# Side-chain preferences of a nanobody against a DUF982 domain protein

The starting design was a 125-residue nanobody that used all three CDRs and part of its framework to meet a DUF982 domain-containing protein from Phyllobacteriaceae. Nothing was tested at the bench, and every structure and effect on binding described here was computed.

Target sequence: MAGEAAVQFSVSVWVRDGEIGVSPISTVEEALAFIKEWPVDKRGPLYFVASNSLESAVSKSIAADEARARFMDFCDEAGVLAEGRIAL

Starting nanobody: QVQLVESGGGLVQAGGSLRLSCAASGRTSSIKSVGWFRQAPGKEREFVAAITVRKGTTYYADSVKGRFTISRDNAKNTVYLQMNSLKPEDTAVYYCAAKVVDPLPGGGLDLQTYWGQGTQVTVSS

Computed backbone of the complex, before any changes:
């Protein structure tokens, strides 16, 4: 029985949500929802690299973790990548 | 605070080559990435290629892989797009764009994308 395969990342991407919040992005669909809210006038080259890769992962043309890498590149460029999050 | 000027466009026969330049001036130390985009008449602007400043990682649209090469010259603040094996469907206005990220006074980030004015590339059959 083949269930609907989730388009999951193997490891979540933690992004800054406002000044003090962080949120996990765990799926291709969550990453797409995140970037759709990015202001049009602030969309740089890596926004489009990430958007195209995420769409390709939805259609299963590439693996989810390949799109994750491009999404992380965008988040790093945009200054919203929250690295070093540690559970205490 | 960043100005981008494209050059190198023109008319070329199918199978030919062109090299586009994107010269950056102003506060260029804050540039994180540079990309090339193109827009044909009646179409939406589409991504062509990008390069990151720090690592030099390159990205290409599928339609140009193997034919176009993006590169940069740090000393000149210039990014190049070498276009080989040109096809009529490559005809468009080509734009460069730069993503700039600056720390703001008091915290946070100023996230700006700057665009050039564009350069026409016309590939005749």
């Amino acid at each position: 029985m083949a269930g609907e395969a989730a388009v999951q990342f193997s490891v979540s991407v933690w992004v800054r949500d406002g000044e003090i919040g962080v949120s996990p992005i765990s799926t291709v669909e969550e990453a797409l929802a995140f970037i759709k809210e990015w202001p049009v006038d602030k969309r740089g080259p890596l926004y489009f690299v990430a958007s195209n890769s995420l769409e390709s992962a939805v259609s299963k043309s590439i693996a989810a973790d390949e799109a994750r890498a491009r999404f992380m590149d965008f988040c790093d460029e945009a200054g919203v990548l929250a690295e070093g999050r540690i559970a205490l | 605070q960043v100005q981008l000027v494209e050059s190198g466009g023109g008319l070329v026969q199918a199978g030919g080559s062109l090299r586009l330049s994107c010269a950056a001036s102003g506060r260029t130390s804050s540039i994180k990435s540079v990309g090339w985009f193109r827009q044909a008449p009646g179409k939406e602007r589409e991504f062509v290629a990008a390069i990151t400043v720090r690592k030099g990682t390159t990205y290409y649209a599928d339609s140009v892989k193997g034919r176009f090469t993006i590169s940069r010259d740090n000393a000149k603040n210039t990014v190049y797009l070498q276009m080989n094996s040109l096809k009529p469907e490559d005809t468009a206005v080509y734009y460069c764009a730069a993503k700039v990220v600056d720390p703001l006074p008091g915290g946070g980030l100023d996230l700006q994308t700057y665009w050039g004015q564009g350069t026409q590339v016309t590939v005749s059959s």

Residues are numbered sequentially along each chain, not by an antibody scheme. The nanobody's framework residues F37 and F47, with T52 and Y59 of CDR2, covered a hydrophobic helical patch formed by the target's P45, L46, F48 and V49. Y59 also hydrogen-bonded to target D73, and S33 of CDR1 to target E77. In CDR3, K99, L109, L111 and T113 lay along the target's loop from W38 to G44 and against its residues E77 to G79.

Each round tested one mutation against the working design, the best sequence found up to that point.

## CDR1 and the CDR3 contact with the target loop

Once K32H was introduced into CDR1, the predicted interaction strengthened. The lysine had only grazed target E77, whereas the histidine rested against it and hydrogen-bonded to target D76. A compact ring that can donate hydrogen bonds may have suited this acidic edge, although the backbone bond from binder L111 to target K42 was lost. H32 entered the working design.

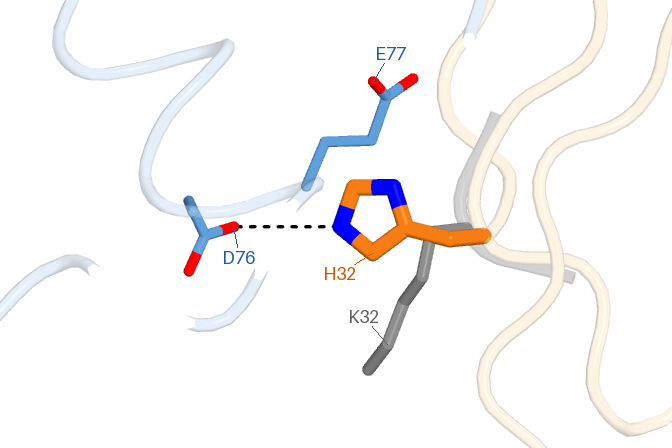
K32H beside target D76 and E77, with the old side chain in gray, the new one in orange and target residues in blue. Here and below, any dashes link polar atoms that lie close in one sampled model; the discussion ignores those that don't recur across predictions.

T113S, in CDR3, was predicted to bind more loosely than the working design. Threonine had lightly touched target D41 through G44, and serine formed hydrogen bonds to the backbone of D41 and R43. Elsewhere, however, binder F47 lost its packing against target F48, which may have cost more than the new bonds supplied.

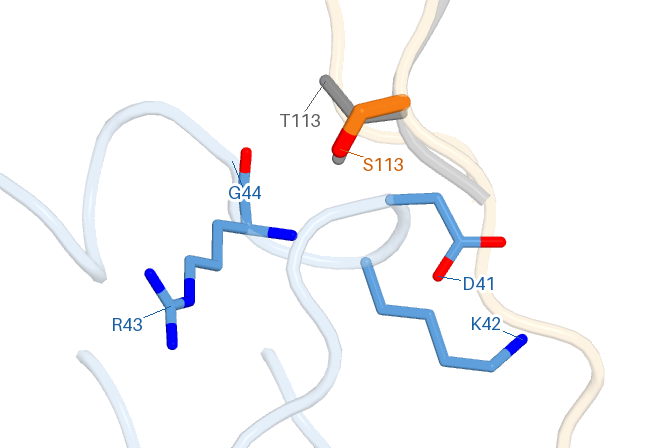
T113S with target D41, K42, R43 and G44.

For V34Y, in CDR1, the predicted outlook for binding was negative. Valine and tyrosine both merely brushed target P45, so the larger ring gained nothing there, and the contacts did not explain the decline.

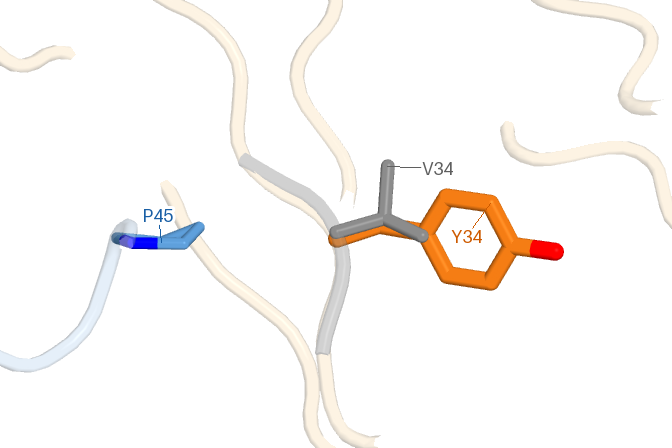
V34Y near target P45.

With T113G, the nanobody was expected to bind less readily. Of threonine's light contacts along the target loop, only the one with D41 remained. Together with the serine result, this suggested that the branched side chain helped to fill or steady the site.

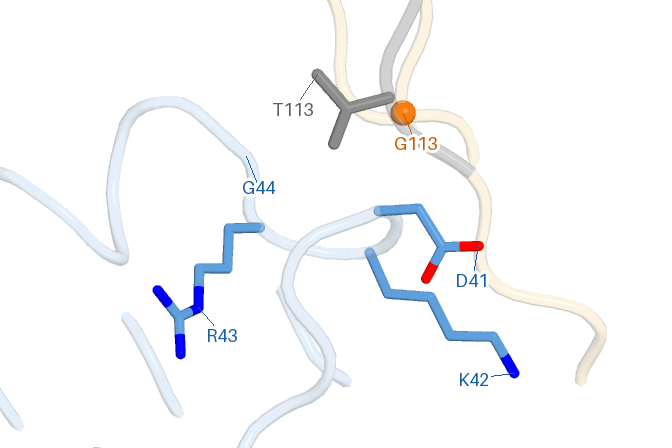
T113G with target D41 through G44.

S33Y made modelled binding deteriorate sharply. Serine had hydrogen-bonded to target E77, and the tyrosine variant could not be placed reliably on the target. A plausible reading was that this CDR1 site had room for a hydroxyl on a short side chain but not for an aromatic ring.

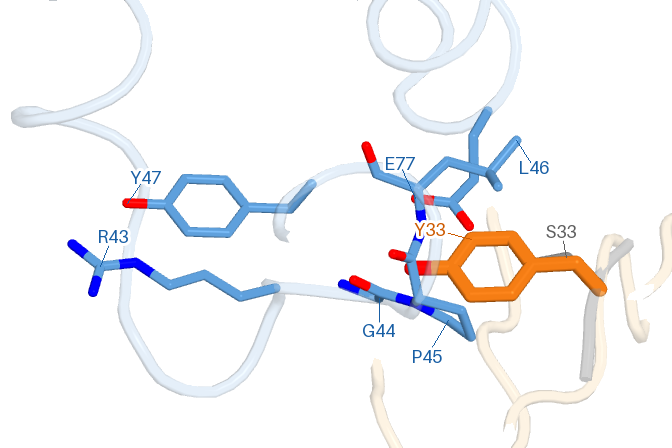
S33Y overlaid on the earlier design's pose, with target R43 through Y47 and E77.

## CDR2 and CDR3 against the target helices

Once Y59F was made in CDR2, the predicted interaction weakened. Phenylalanine kept the tyrosine's packing against target L46, V49, R70 and D73 but could not hydrogen-bond to D73. Since the two residues differ only by a hydroxyl, that bond probably contributed to the modelled binding.

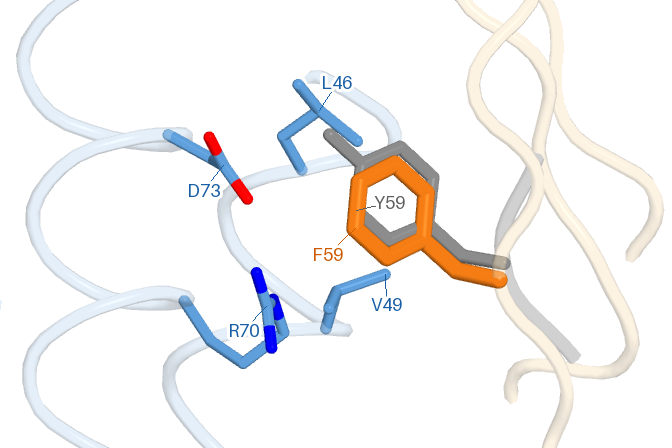
Y59F with target L46, V49, R70 and D73.

L111Y, in CDR3, was practically indistinguishable from the working design in predicted affinity. Leucine had only skimmed target K42, while tyrosine restored the backbone hydrogen bond to it and lay against target A78 and G79. These contacts brought no evident advantage, and leucine was retained.

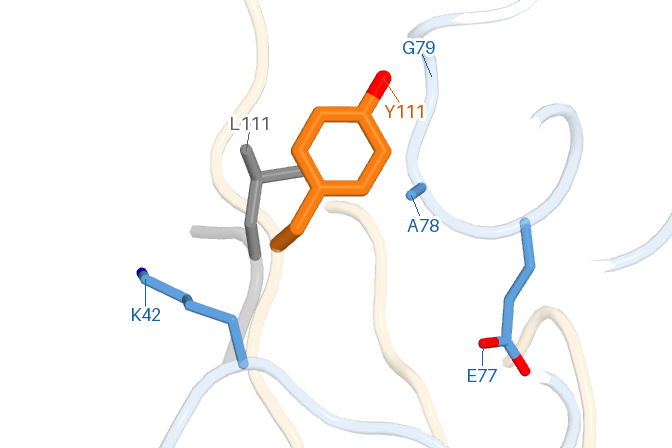
L111Y with target K42, E77, A78 and G79.

The computed outlook for K99N, also in CDR3, was positive. Lysine had hydrogen-bonded to the backbone of target K42 while packing against G44 and E77. Asparagine kept the packing and bonded to E77 instead. In addition, binder T52 settled against target L46, and binder L111 regained its backbone bond to K42. A neutral amide may have sat more comfortably than a positive charge near the target's K42 and R43. The working design now carried K32H+K99N.

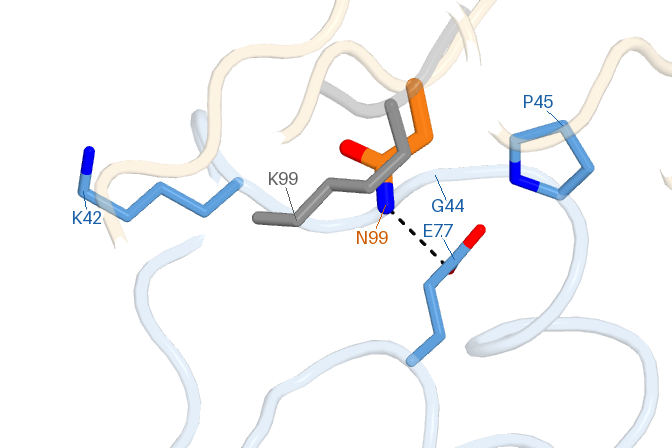
K99N with target K42, G44, P45 and E77.

## Positions around target P45 and L46

With G35R, in CDR1, the nanobody was predicted to bind far less readily. Glycine had just touched target P45, and the arginine variant yielded no dependable pose. A long, charged side chain probably could not be accommodated against this hydrophobic patch.

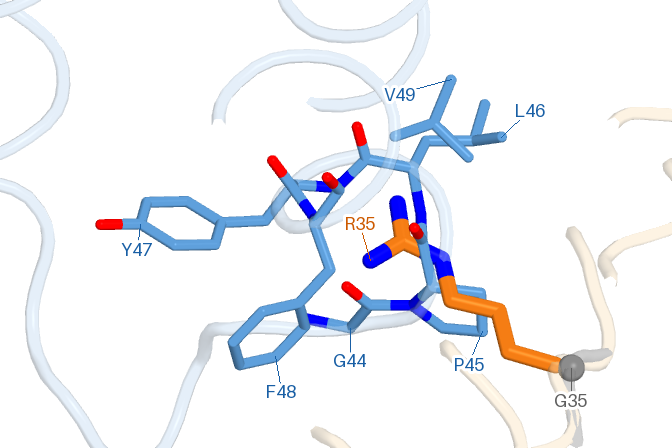
G35R overlaid on the earlier design's pose, with target G44 through V49.

G35M likewise caused a steep deterioration in modelled binding, and its position on the target was again uncertain. Methionine is uncharged and hydrophobic, so charge alone could not account for both results. More likely, the absence of a side chain let target P45 approach closely.

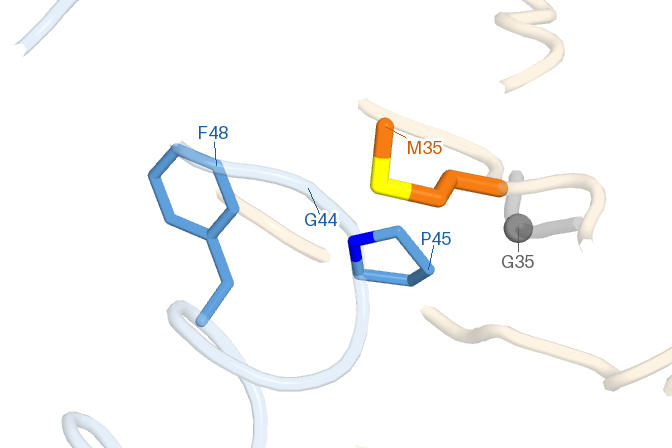
G35M with target G44, P45 and F48.

Once Y59S was introduced, the computed interaction became weaker. Serine reached only target V49, giving up the tyrosine's contacts with L46, R70 and D73. Binder A97 gained contact with target P45 and binder L111 with E77, but the binder's N99 and T113 lost contacts with the target loop at R43 and G44. A hydroxyl was apparently insufficient without the ring that carried it to D73.

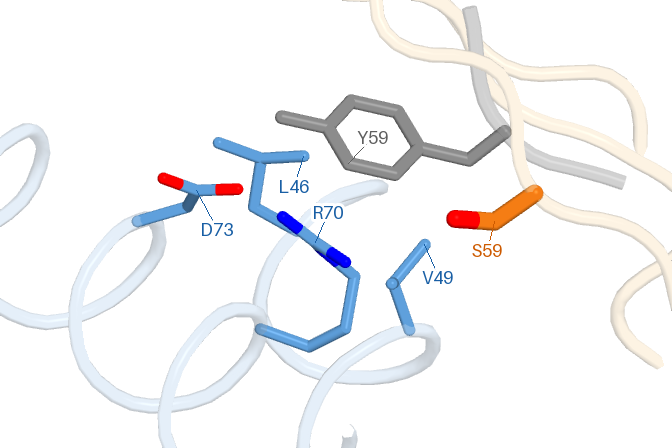
Y59S with target L46, V49, R70 and D73.

## The acidic edge and the neighboring loop

The reversion H32K was expected to bind about as tightly as the working design. Histidine by then hydrogen-bonded to target E77 and packed against it, and lysine kept only the packing, while binder N99 lost contact with target G44. The earlier advantage of histidine was thus not evident with N99 present, though H32 was retained.

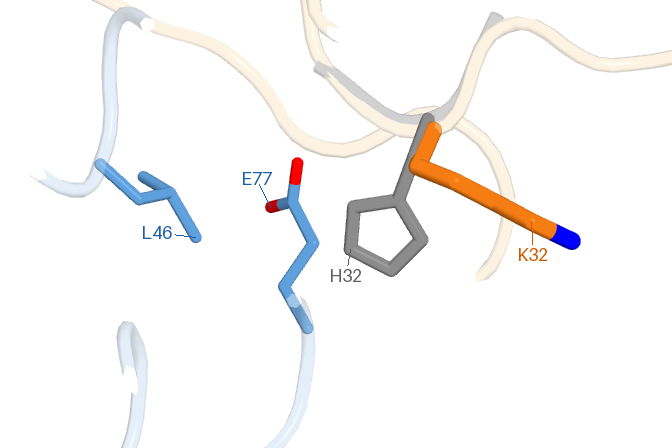
H32K with target L46 and E77.

For H32Y, the predicted outlook was unfavorable. Tyrosine still rested against target E77 and hydrogen-bonded to D76 instead, much as histidine had when first introduced. The contacts therefore did not account for the loss, although the larger ring may have fitted less well.

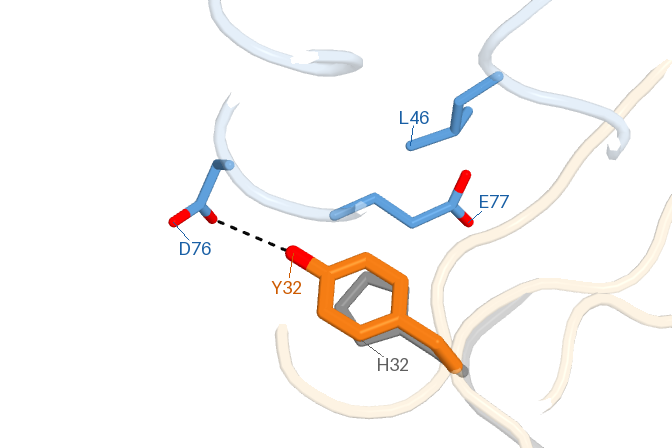
H32Y with target L46, D76 and E77.

With T113W, the nanobody was expected to bind much less readily. Threonine at this stage lay against target R43 and G44 and hydrogen-bonded to the G44 backbone, whereas the tryptophan variant had no trustworthy pose. The indole was probably too bulky for a site where smaller residues had also fallen short.

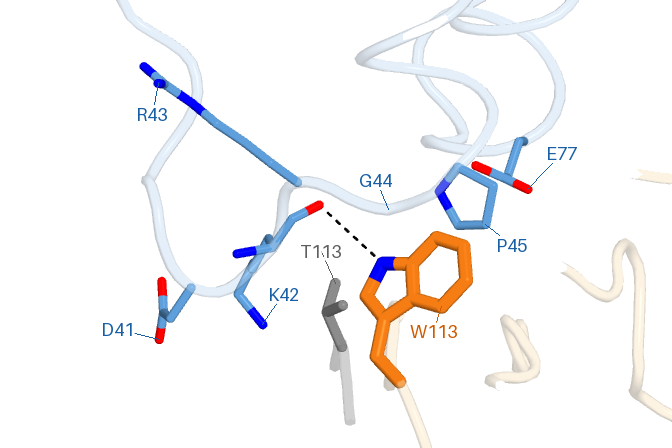
T113W with target D41 through P45 and E77.

L111D left predicted binding essentially steady. Leucine had packed against target A78 and made a backbone hydrogen bond to K42, while aspartate only brushed W38, K42 and A78 and formed no salt bridge. Packing was also lost between binder Y59 and target D73, and between binder N99 and target G44. Position 111 appeared tolerant, having accepted both an aromatic and an acidic residue, and leucine stayed.

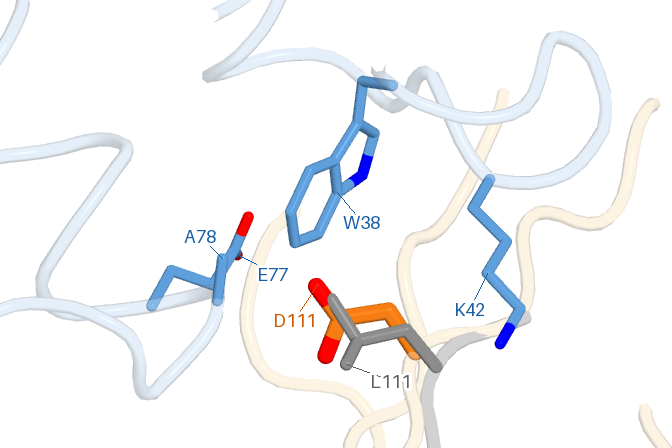
L111D with target W38, K42, E77 and A78.

Once Y59D was introduced, the modelled interaction weakened greatly. Like serine, aspartate kept only the contact with target V49. New contacts from binder A50 to target P45 and from binder L111 to E77 did not compensate, and the binder's N99, L111 and T113 lost packing against target G44, A78 and R43, respectively. A negative charge near target D73 and a hydrophobic surface may explain why aspartate fared worse than serine.

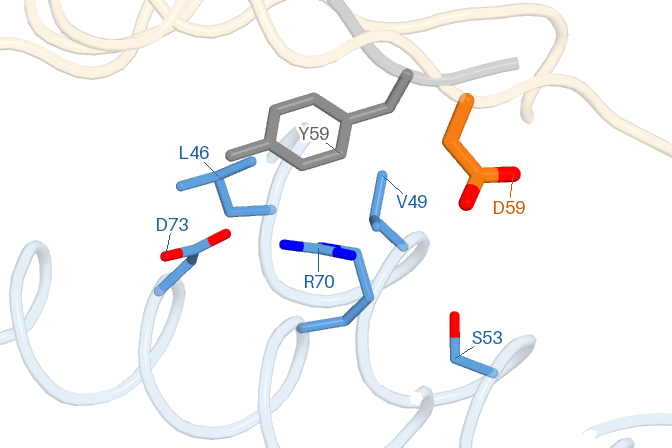
Y59D with target L46, V49, S53, R70 and D73.

N99Q was predicted to bind more tightly than the working design. Asparagine had hydrogen-bonded to target E77, whereas glutamine, one methylene longer, bonded to the backbone of target G44 and still packed against E77. Binder T113 lost its own bond and packing with G44, so glutamine in effect took over that partner. Its extra reach may have placed the neutral amide better, and Q99 was kept.

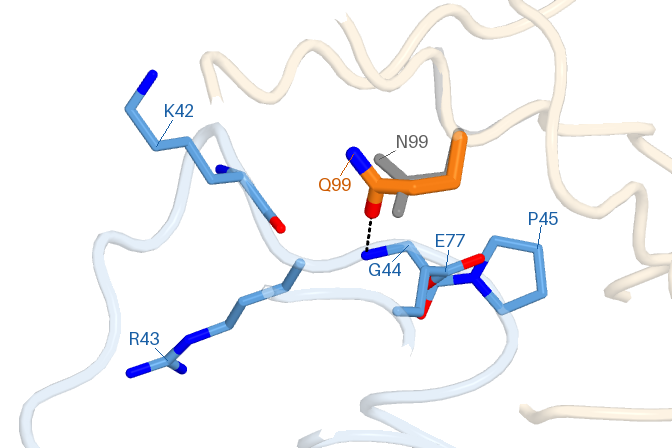
N99Q with target K42 through P45 and E77.

## What the target asks of a binder

The best design overall was K32H+K99Q, which had a confidently modelled interface and was predicted to bind far better than the starting nanobody.

Final nanobody: QVQLVESGGGLVQAGGSLRLSCAASGRTSSIHSVGWFRQAPGKEREFVAAITVRKGTTYYADSVKGRFTISRDNAKNTVYLQMNSLKPEDTAVYYCAAQVVDPLPGGGLDLQTYWGQGTQVTVSS

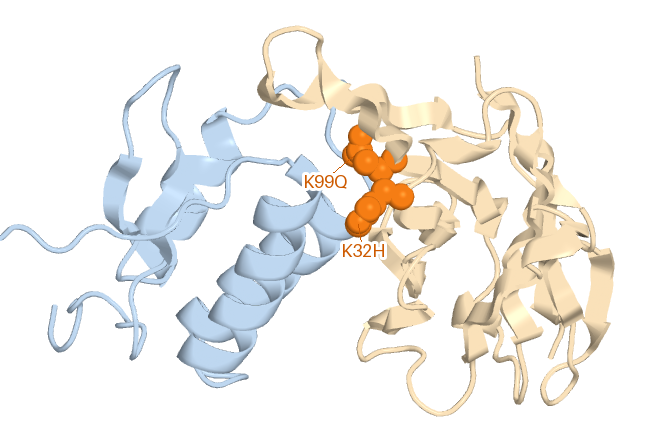
The final complex, with the target in pale blue, the binder in pale orange and side chains that differ from the start as orange spheres.

The predictions favored close, hydrophobic coverage of target P45, L46, F48 and V49. The binder's F37, F47 and T52 supplied much of this, although none was varied. Binder position 59 called for tyrosine, with its ring against the patch and its hydroxyl at target D73. Position 35 was best left as glycine, and position 34 favored valine over tyrosine.

Around target E77 and the adjacent loop, the predictions favored polar side chains of well-matched size. In the binder these were serine at 33, threonine at 113 and a neutral amide at 99, preferably glutamine. Histidine suited position 32, though lysine did about as well alongside N99. Position 111 was permissive, and its untested neighbors L109 and D110 finished with packing against target G79 and a salt bridge to target K42, respectively.

The changes to avoid, according to the predictions, were bulky side chains at binder positions 33, 35 and 113 and an acidic residue at 59. Milder penalties followed from tyrosine at 32 or 34 and from trimming Y59 or T113, even where a smaller residue formed new hydrogen bonds.